Designing a minibinder against a cupin domain

Our target is a cupin domain-containing protein from Pseudomonadota, with this sequence: MSEAINENQSEESKQEPEFNGKRAMSERGPFEINEAQAWKGPYPVGTFEGKKIVAESWDISKLVEDGNEEEVCEKVGEMLELAASGSSENKLLRQDEGFENGFRSTHVWFGPNFELFRHSHPAGDCMYLIMAGELTMGKRTLKAGSTVFVPNEMPYKFVAGPDGVEVVEFRSGGRIAGKPGMRLEENSLEAVQKLIDGYKANAHLWKAPPTFSDTGHIKPHLEN

We begin with this 63-residue minibinder: MSRFSEPSKEIRQLFLALLIVAFFMSGKSDEEIMEKLREVVREWRRSRKTGSFSAESVRRILR

Computed backbone of the complex, before any changes:
Amino acid sequence: MSEAINENQSEESKQEPEFNGKRAMSERGPFEINEAQAWKGPYPVGTFEGKKIVAESWDISKLVEDGNEEEVCEKVGEMLELAASGSSENKLLRQDEGFENGFRSTHVWFGPNFELFRHSHPAGDCMYLIMAGELTMGKRTLKAGSTVFVPNEMPYKFVAGPDGVEVVEFRSGGRIAGKPGMRLEENSLEAVQKLIDGYKANAHLWKAPPTFSDTGHIKPHLEN
Amino acid sequence: MSRFSEPSKEIRQLFLALLIVAFFMSGKSDEEIMEKLREVVREWRRSRKTGSFSAESVRRILR
């Protein structure tokens, strides 16, 4: 989820320290600063460039058939734009985004009834710790304290509970040349359309971006 | 209906242990890091029944 909707990829245009193609100052990449109010999202509908991100960094080949790649990219882009309106994230740790071995951790909030589309991570493993709320994977409802290990390339999806869910995601694997950051594993454009319809139906529940509180909880907050 | 509960002390301990282990293993392969994070989860779950999860647990895992 975090990389699928991760705003940081769309903001990469800010220049990191230039290394001239020579060795970096550290093999672990540049240092990173995250200010206390670094929460990204949710993105109001119309403000997230879903189609561009899908075209640049997603593997949608499972849905592409003869002659329909543009249609698939367009529909998946719409899905991503809507999903970006129902989630937010805050980076906790990122060592070397864009390097072959990149470990990272992200605090993520998904709004009420949010459906995370079926997808896999080609570049590395993922582990979730559920901090608050709940989510459902298949027949299991996972409450705070639950963990989920998702090895690379394993498809998964989930649905956030009626009050949403707060997770901390730990991810291995940086961006590897020739591997997409995200592989969409939905089985049909009809399945993608159902997600779109569900996002539209739930969007009214997705209020202000969450913020950390003094108590370590994400609380609803007035939009900026 | 809104979400109000703080994560319990035990959940916060797990979160911190995972983050600390990931940080101390900076420079190791991604597979090594993930394997250690899974080890932290296993130790934390075992230790909850006895209340014995501690900084020593984390040090042992990092050895």

The binder's first helix lays Ile11, Leu14, Phe15 and Leu18 against a hydrophobic strand surface that includes the target's Leu129, Met131 and Phe170. Its second helix, through Met34, Leu37, Arg38 and Val41, covers the target's Phe103, Met127 and Phe149. Every structure here is computed, and every verdict on binding comes from those models rather than from measurement. Each step edits the best design so far, the parent sequence.

Can you tell me whether serine 26 to proline makes the binder grip less or more avidly? More avidly, the prediction says. This loop residue gives up its hydrogen bond to the target's Gln95, while the binder's Phe23 gains contact with target Leu93, and its Asp30 with target Phe103. Proline may stiffen the turn between the helices and help seat its neighbors. We carry it forward.

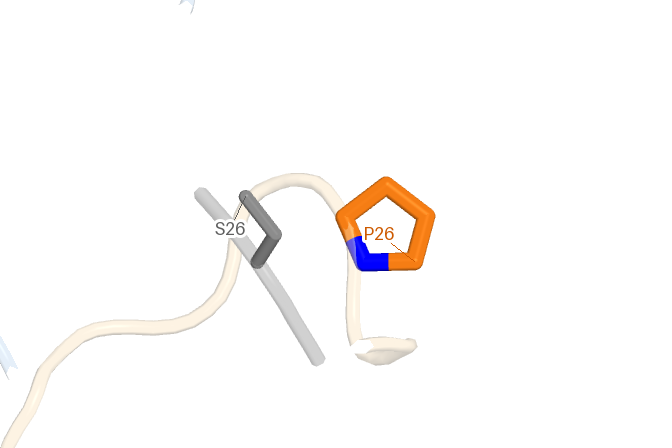
Serine 26 to proline, with the old side chain gray and the new one orange; target residues, blue in these close-ups, are too distant to appear. Throughout, dashed lines are the polar contacts of just the one model drawn; a bond that most other predictions lack is treated as absent in the text.

Could isoleucine 11 to alanine, leucine 37 to asparagine and arginine 38 to methionine give a tighter hold? No, the predicted hold is far looser, with no reliable pose. In the parent sequence, Ile11 rests on the target's Met131, Leu37 on Phe103, Met127 and Phe170, and Arg38 on Met127 and Phe149. Shrinking one hydrophobic residue and making another polar plausibly undermines both helices, though we cannot apportion the blame.

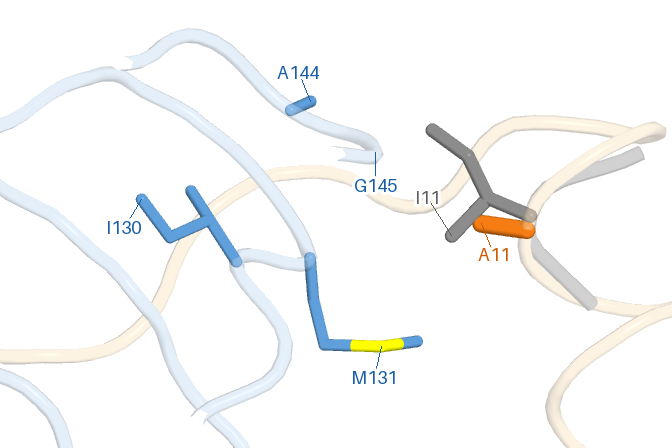
Isoleucine 11 to alanine, beside target Met131, Ala144 and Gly145.

Is isoleucine 11 to methionine, alone, likely to strengthen binding? No, it is predicted to weaken it, and the binder's placement becomes uncertain. Methionine is hydrophobic too, but longer and more flexible. The patch formed by the target's Met131, Ala144 and Gly145 seems to prefer isoleucine's compact, branched shape.

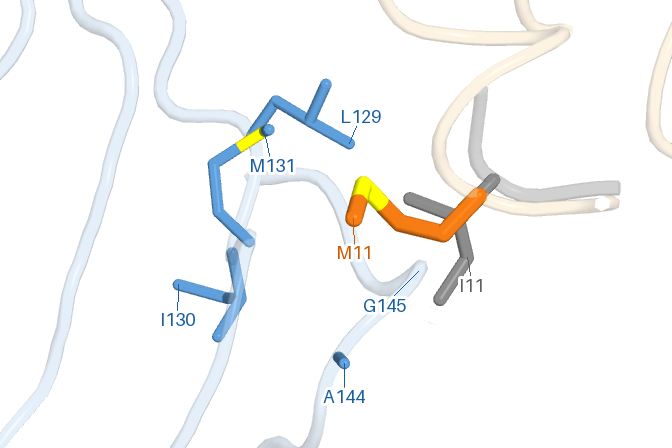
Isoleucine 11 to methionine, near target Leu129, Met131, Ala144 and Gly145.

Suppose I claim that arginine 45 to lysine leaves binding about equal: true or false? True, in the model. Lysine keeps the charge but loses the second helix's hydrogen bond to the target's Thr147, so that bond probably contributes little. The parent sequence stays.

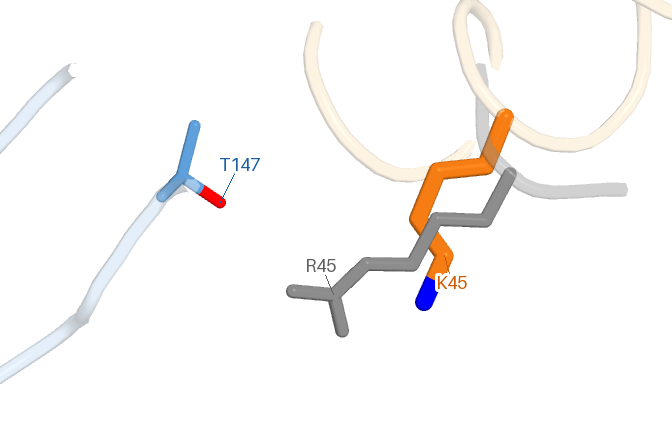
Arginine 45 to lysine, with target Thr147.

Now judge phenylalanine 15 to leucine, isoleucine 33 to phenylalanine and arginine 45 to glutamate: does binding drop? Yes, predicted binding drops. Residue 15 trades the target's Leu92 for Leu129, residue 33 adds Ser172 to its contact with Phe103, and residue 45 lets go of Thr147. The binder shifts, losing the contacts Phe23 and Asp30 had gained. No edit can be singled out, and we keep none.

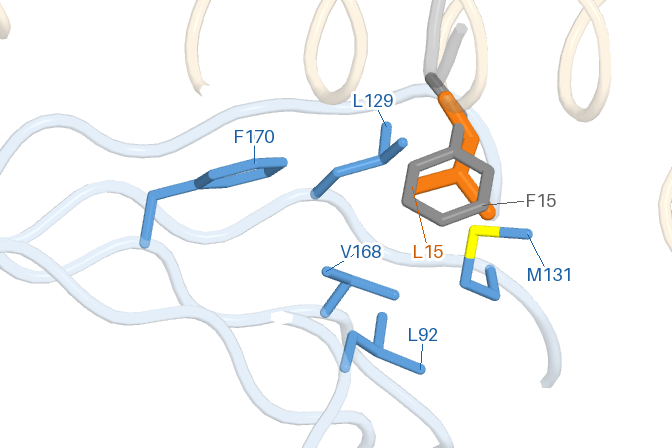
Phenylalanine 15 to leucine, among target Leu92, Leu129, Met131 and Val168.

Does the arginine 38 to tyrosine variant lose affinity? Yes, computed affinity is lost. Yet tyrosine still lies against the target's Met127 and Phe149, and even adds a hydrogen bond to the Phe149 backbone. The contacts do not explain this result, and Arg38 stays in the parent sequence.

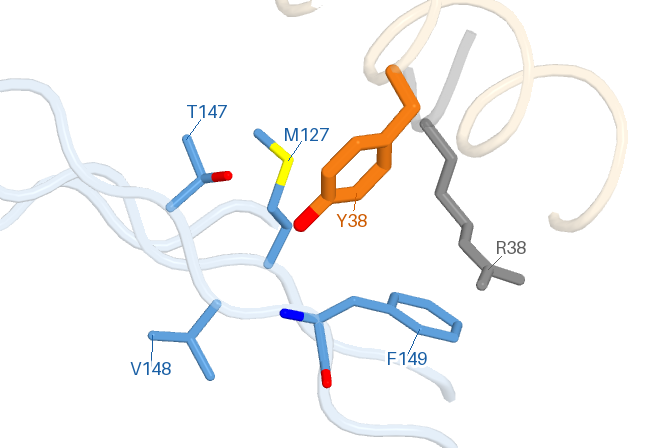
Arginine 38 to tyrosine, near target Met127, Thr147 and Phe149.

With leucine 14 to tyrosine, leucine 18 to methionine and methionine 34 to aspartate, do we bind less or more avidly? Far less avidly, by prediction, and the model finds no convincing placement. Both leucines touched the target's Leu129, while Met34 nestled among Phe103, Asp125, Phe149 and Phe170. Burying a negative charge among aromatic rings and beside another aspartate is probably costly, although the leucine edits may also hurt.

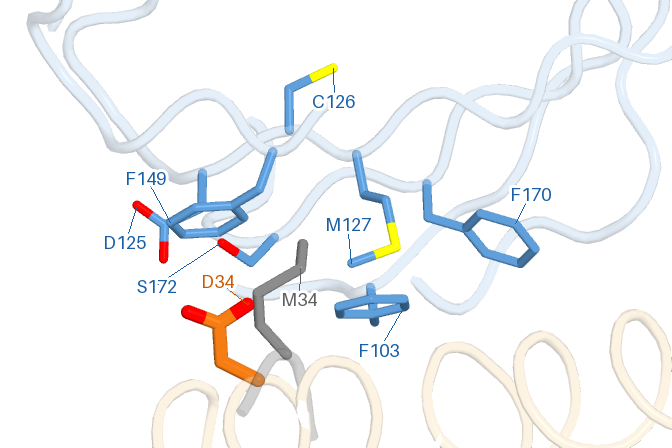
Methionine 34 to aspartate, amid target Phe103, Asp125, Phe149 and Phe170.

Could aspartate 30 to glutamate tighten the hold? No, the modelled hold stays similar. The longer side chain on the second helix keeps hydrogen bonds to the backbone of the target's Gly102 and Gly173 and also reaches Asn101. Either acid appears to suit these loops, and we retain aspartate.

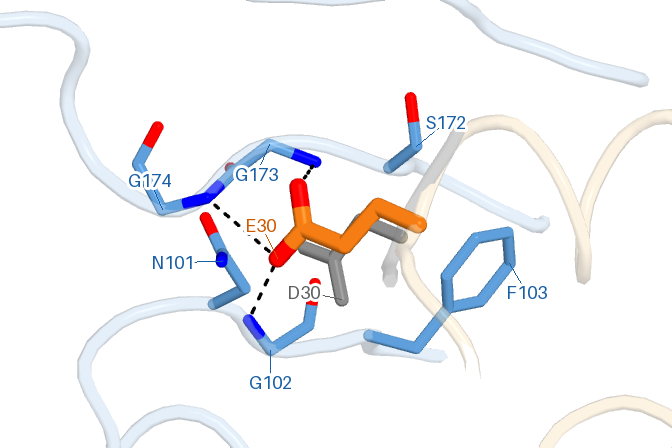
Aspartate 30 to glutamate, near target Asn101, Gly102, Phe103 and Gly173.

Are phenylalanine 15 to alanine, phenylalanine 23 to glutamate and alanine 55 to serine likely to strengthen binding? Yes, that is the prediction. Residue 15 loses the target's Leu92 and Val168 but keeps Met131, residue 23 still touches Leu93, and residue 55, on the third helix, makes no lasting contact. The binder resettles, bringing its Leu18 and Met34 onto target Met127, and its Leu19 onto Leu92. Perhaps shedding bulk lets the first helix fit better. All three edits enter the parent sequence.

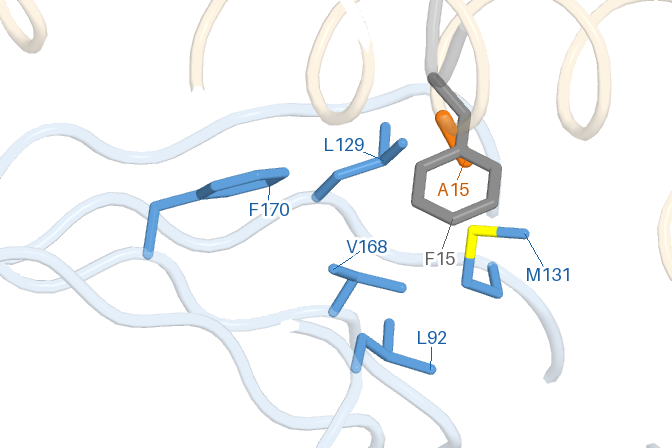
Phenylalanine 15 to alanine, facing target Leu92, Met131 and Val168.

True or false: proline 7 to tyrosine, serine 8 to aspartate and arginine 38 to phenylalanine leave binding about the same? False; the variant is predicted to bind better. In the opening loop, proline touched only the target's Met131. Tyrosine also reaches Ala132 and Phe212, and hydrogen-bonds to His107 and Glu166. Asp8, like the serine, makes no steady contact, while Phe38 adds target Met127 to Phe149. As the pose adjusts, the binder's Arg3 forms a salt bridge with Glu166. Tyr7 is a tempting explanation, but it is not tested alone. We keep all three.

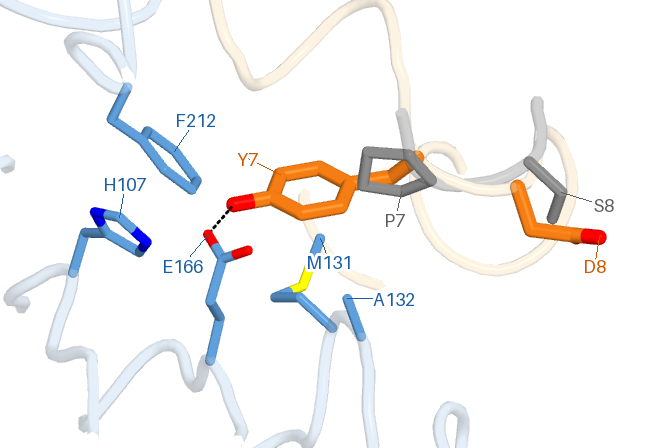
Proline 7 to tyrosine and serine 8 to aspartate, with target His107, Met131, Glu166 and Phe212.

What is your verdict on methionine 1 to lysine, phenylalanine 4 to methionine and leucine 16 to valine: does binding fall? Yes, it falls steeply in the prediction. Phe4 rested on the target's Phe212 and Ile218, and methionine holds neither. Lys1 only grazes target Glu223, and Val16 loses a faint contact with Ile218. The binder moves, breaking Arg3's salt bridge and Tyr7's bond to His107. The Phe4 ring may help anchor this whole loop, so far as a combined change can tell us.

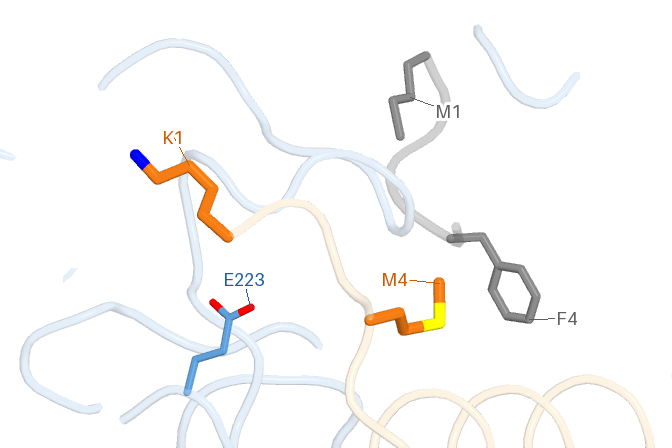
Phenylalanine 4 to methionine and methionine 1 to lysine, with target Glu223.

Do alanine 22 to methionine, glutamate 23 to serine and arginine 45 to isoleucine cost affinity? Yes, predicted affinity declines. Met22, late in the first helix, extends from the target's Phe103 to Leu93 and Phe170, while residues 23 and 45 make little contact before or after. However, the binder shifts and its Leu18 leaves target Met127 and Leu129. Gains in one spot may be paid for in another, and the parent sequence stands.

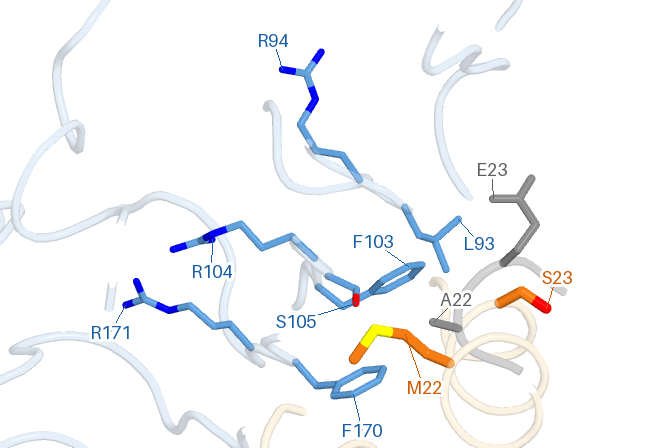
Alanine 22 to methionine and glutamate 23 to serine, near target Leu93, Arg94, Phe103 and Phe170.

Would you expect glutamate 23 to leucine with arginine 59 to tyrosine to bind less or more avidly? Less avidly, says the model. Residue 23 goes from brushing the target's Arg94 to brushing Leu93, and residue 59, on the third helix, loses a marginal contact with Asn224. Neither new side chain finds much surface to cover, though these small differences do not clearly explain the decline. We leave both behind.

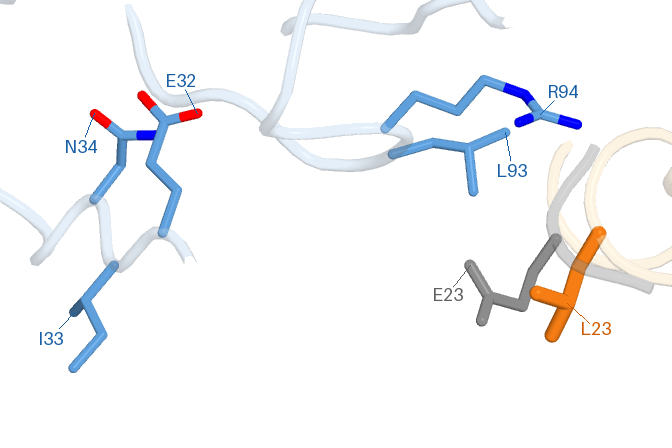
Glutamate 23 to leucine, near target Leu93 and Arg94.

Could alanine 15 to aspartate, leucine 18 to valine and glutamate 23 to aspartate secure a firmer hold? No, the expected hold is much looser, and no trustworthy pose emerges. Ala15 faced the target's Met131, an unwelcoming neighbor for a charge, and valine has less reach than Leu18, which spanned Met127, Leu129 and Phe170. Residue 23 was only at the fringe. All three replacements also favor helices less, which may add to the damage.

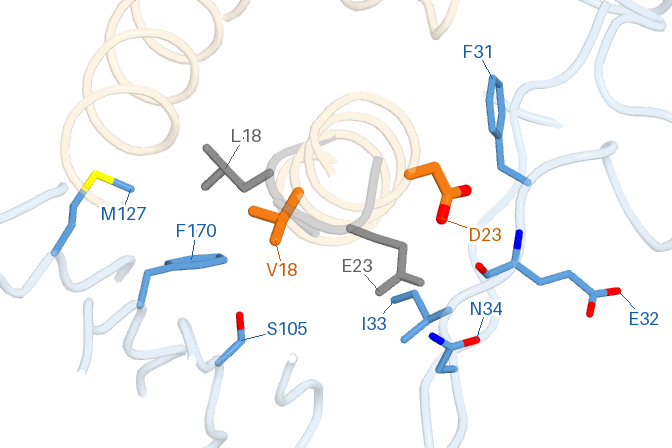
Glutamate 23 to aspartate and leucine 18 to valine, with target Asn34, Ser105, Met127 and Phe170.

Is glutamine 13 to lysine with alanine 22 to isoleucine likely to strengthen binding? Yes, the model favors it. Residue 13 has no steady contact either way. Alanine at 22 touched only the target's Phe103, whereas isoleucine also meets Leu93 and Phe170, plausibly filling a hydrophobic gap. Methionine reached the same residues in a variant that fared worse, so side-chain shape or the accompanying edits must matter too. We keep both edits.

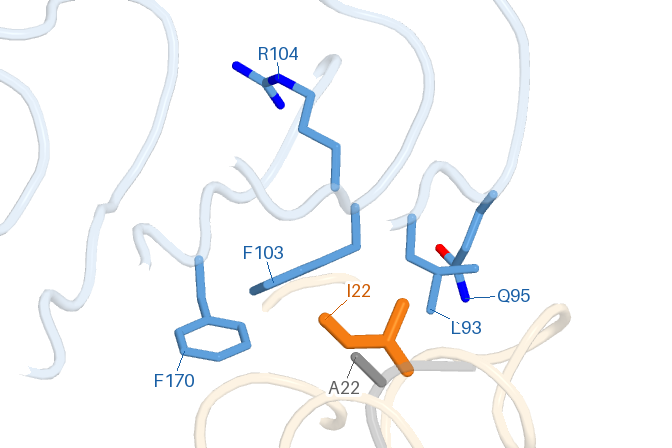
Alanine 22 to isoleucine, among target Leu93, Phe103 and Phe170.

That gives our best design, predicted to bind far better than the start, with a confidently modelled interface: MSRFSEYDKEIRKLALALLIVIEFMPGKSDEEIMEKLFEVVREWRRSRKTGSFSSESVRRILR

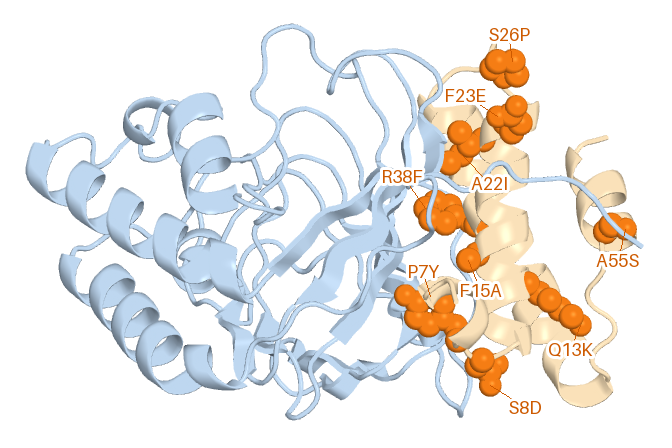
The final complex, with the target pale blue, the binder pale orange and side chains that differ from the start as orange spheres.

So what does this target want? The predictions favor well-fitted hydrophobic side chains along both main helices. On the binder's first helix, that means isoleucine at 11 against target Met131, leucines at 14 and 18, a small alanine at 15, and isoleucine at 22. On the second, Met34, Leu37, Phe38 and Val41 cover the target's Phe103, Met127, Phe149 and Phe170. Proline suits the turn at 26, and either acid at 30 can bond to the target's backbone. In the opening loop, the favored design uses Arg3 and Tyr7 to engage target Glu166, with Phe4 against Phe212.

The predictions argue against methionine at 11 and tyrosine at 38. From combined edits, they also caution against charged or polar residues at 15, 34 and 37, losing the ring at 4, and adding hydrophobic side chains at the fringe, where there is little to cover.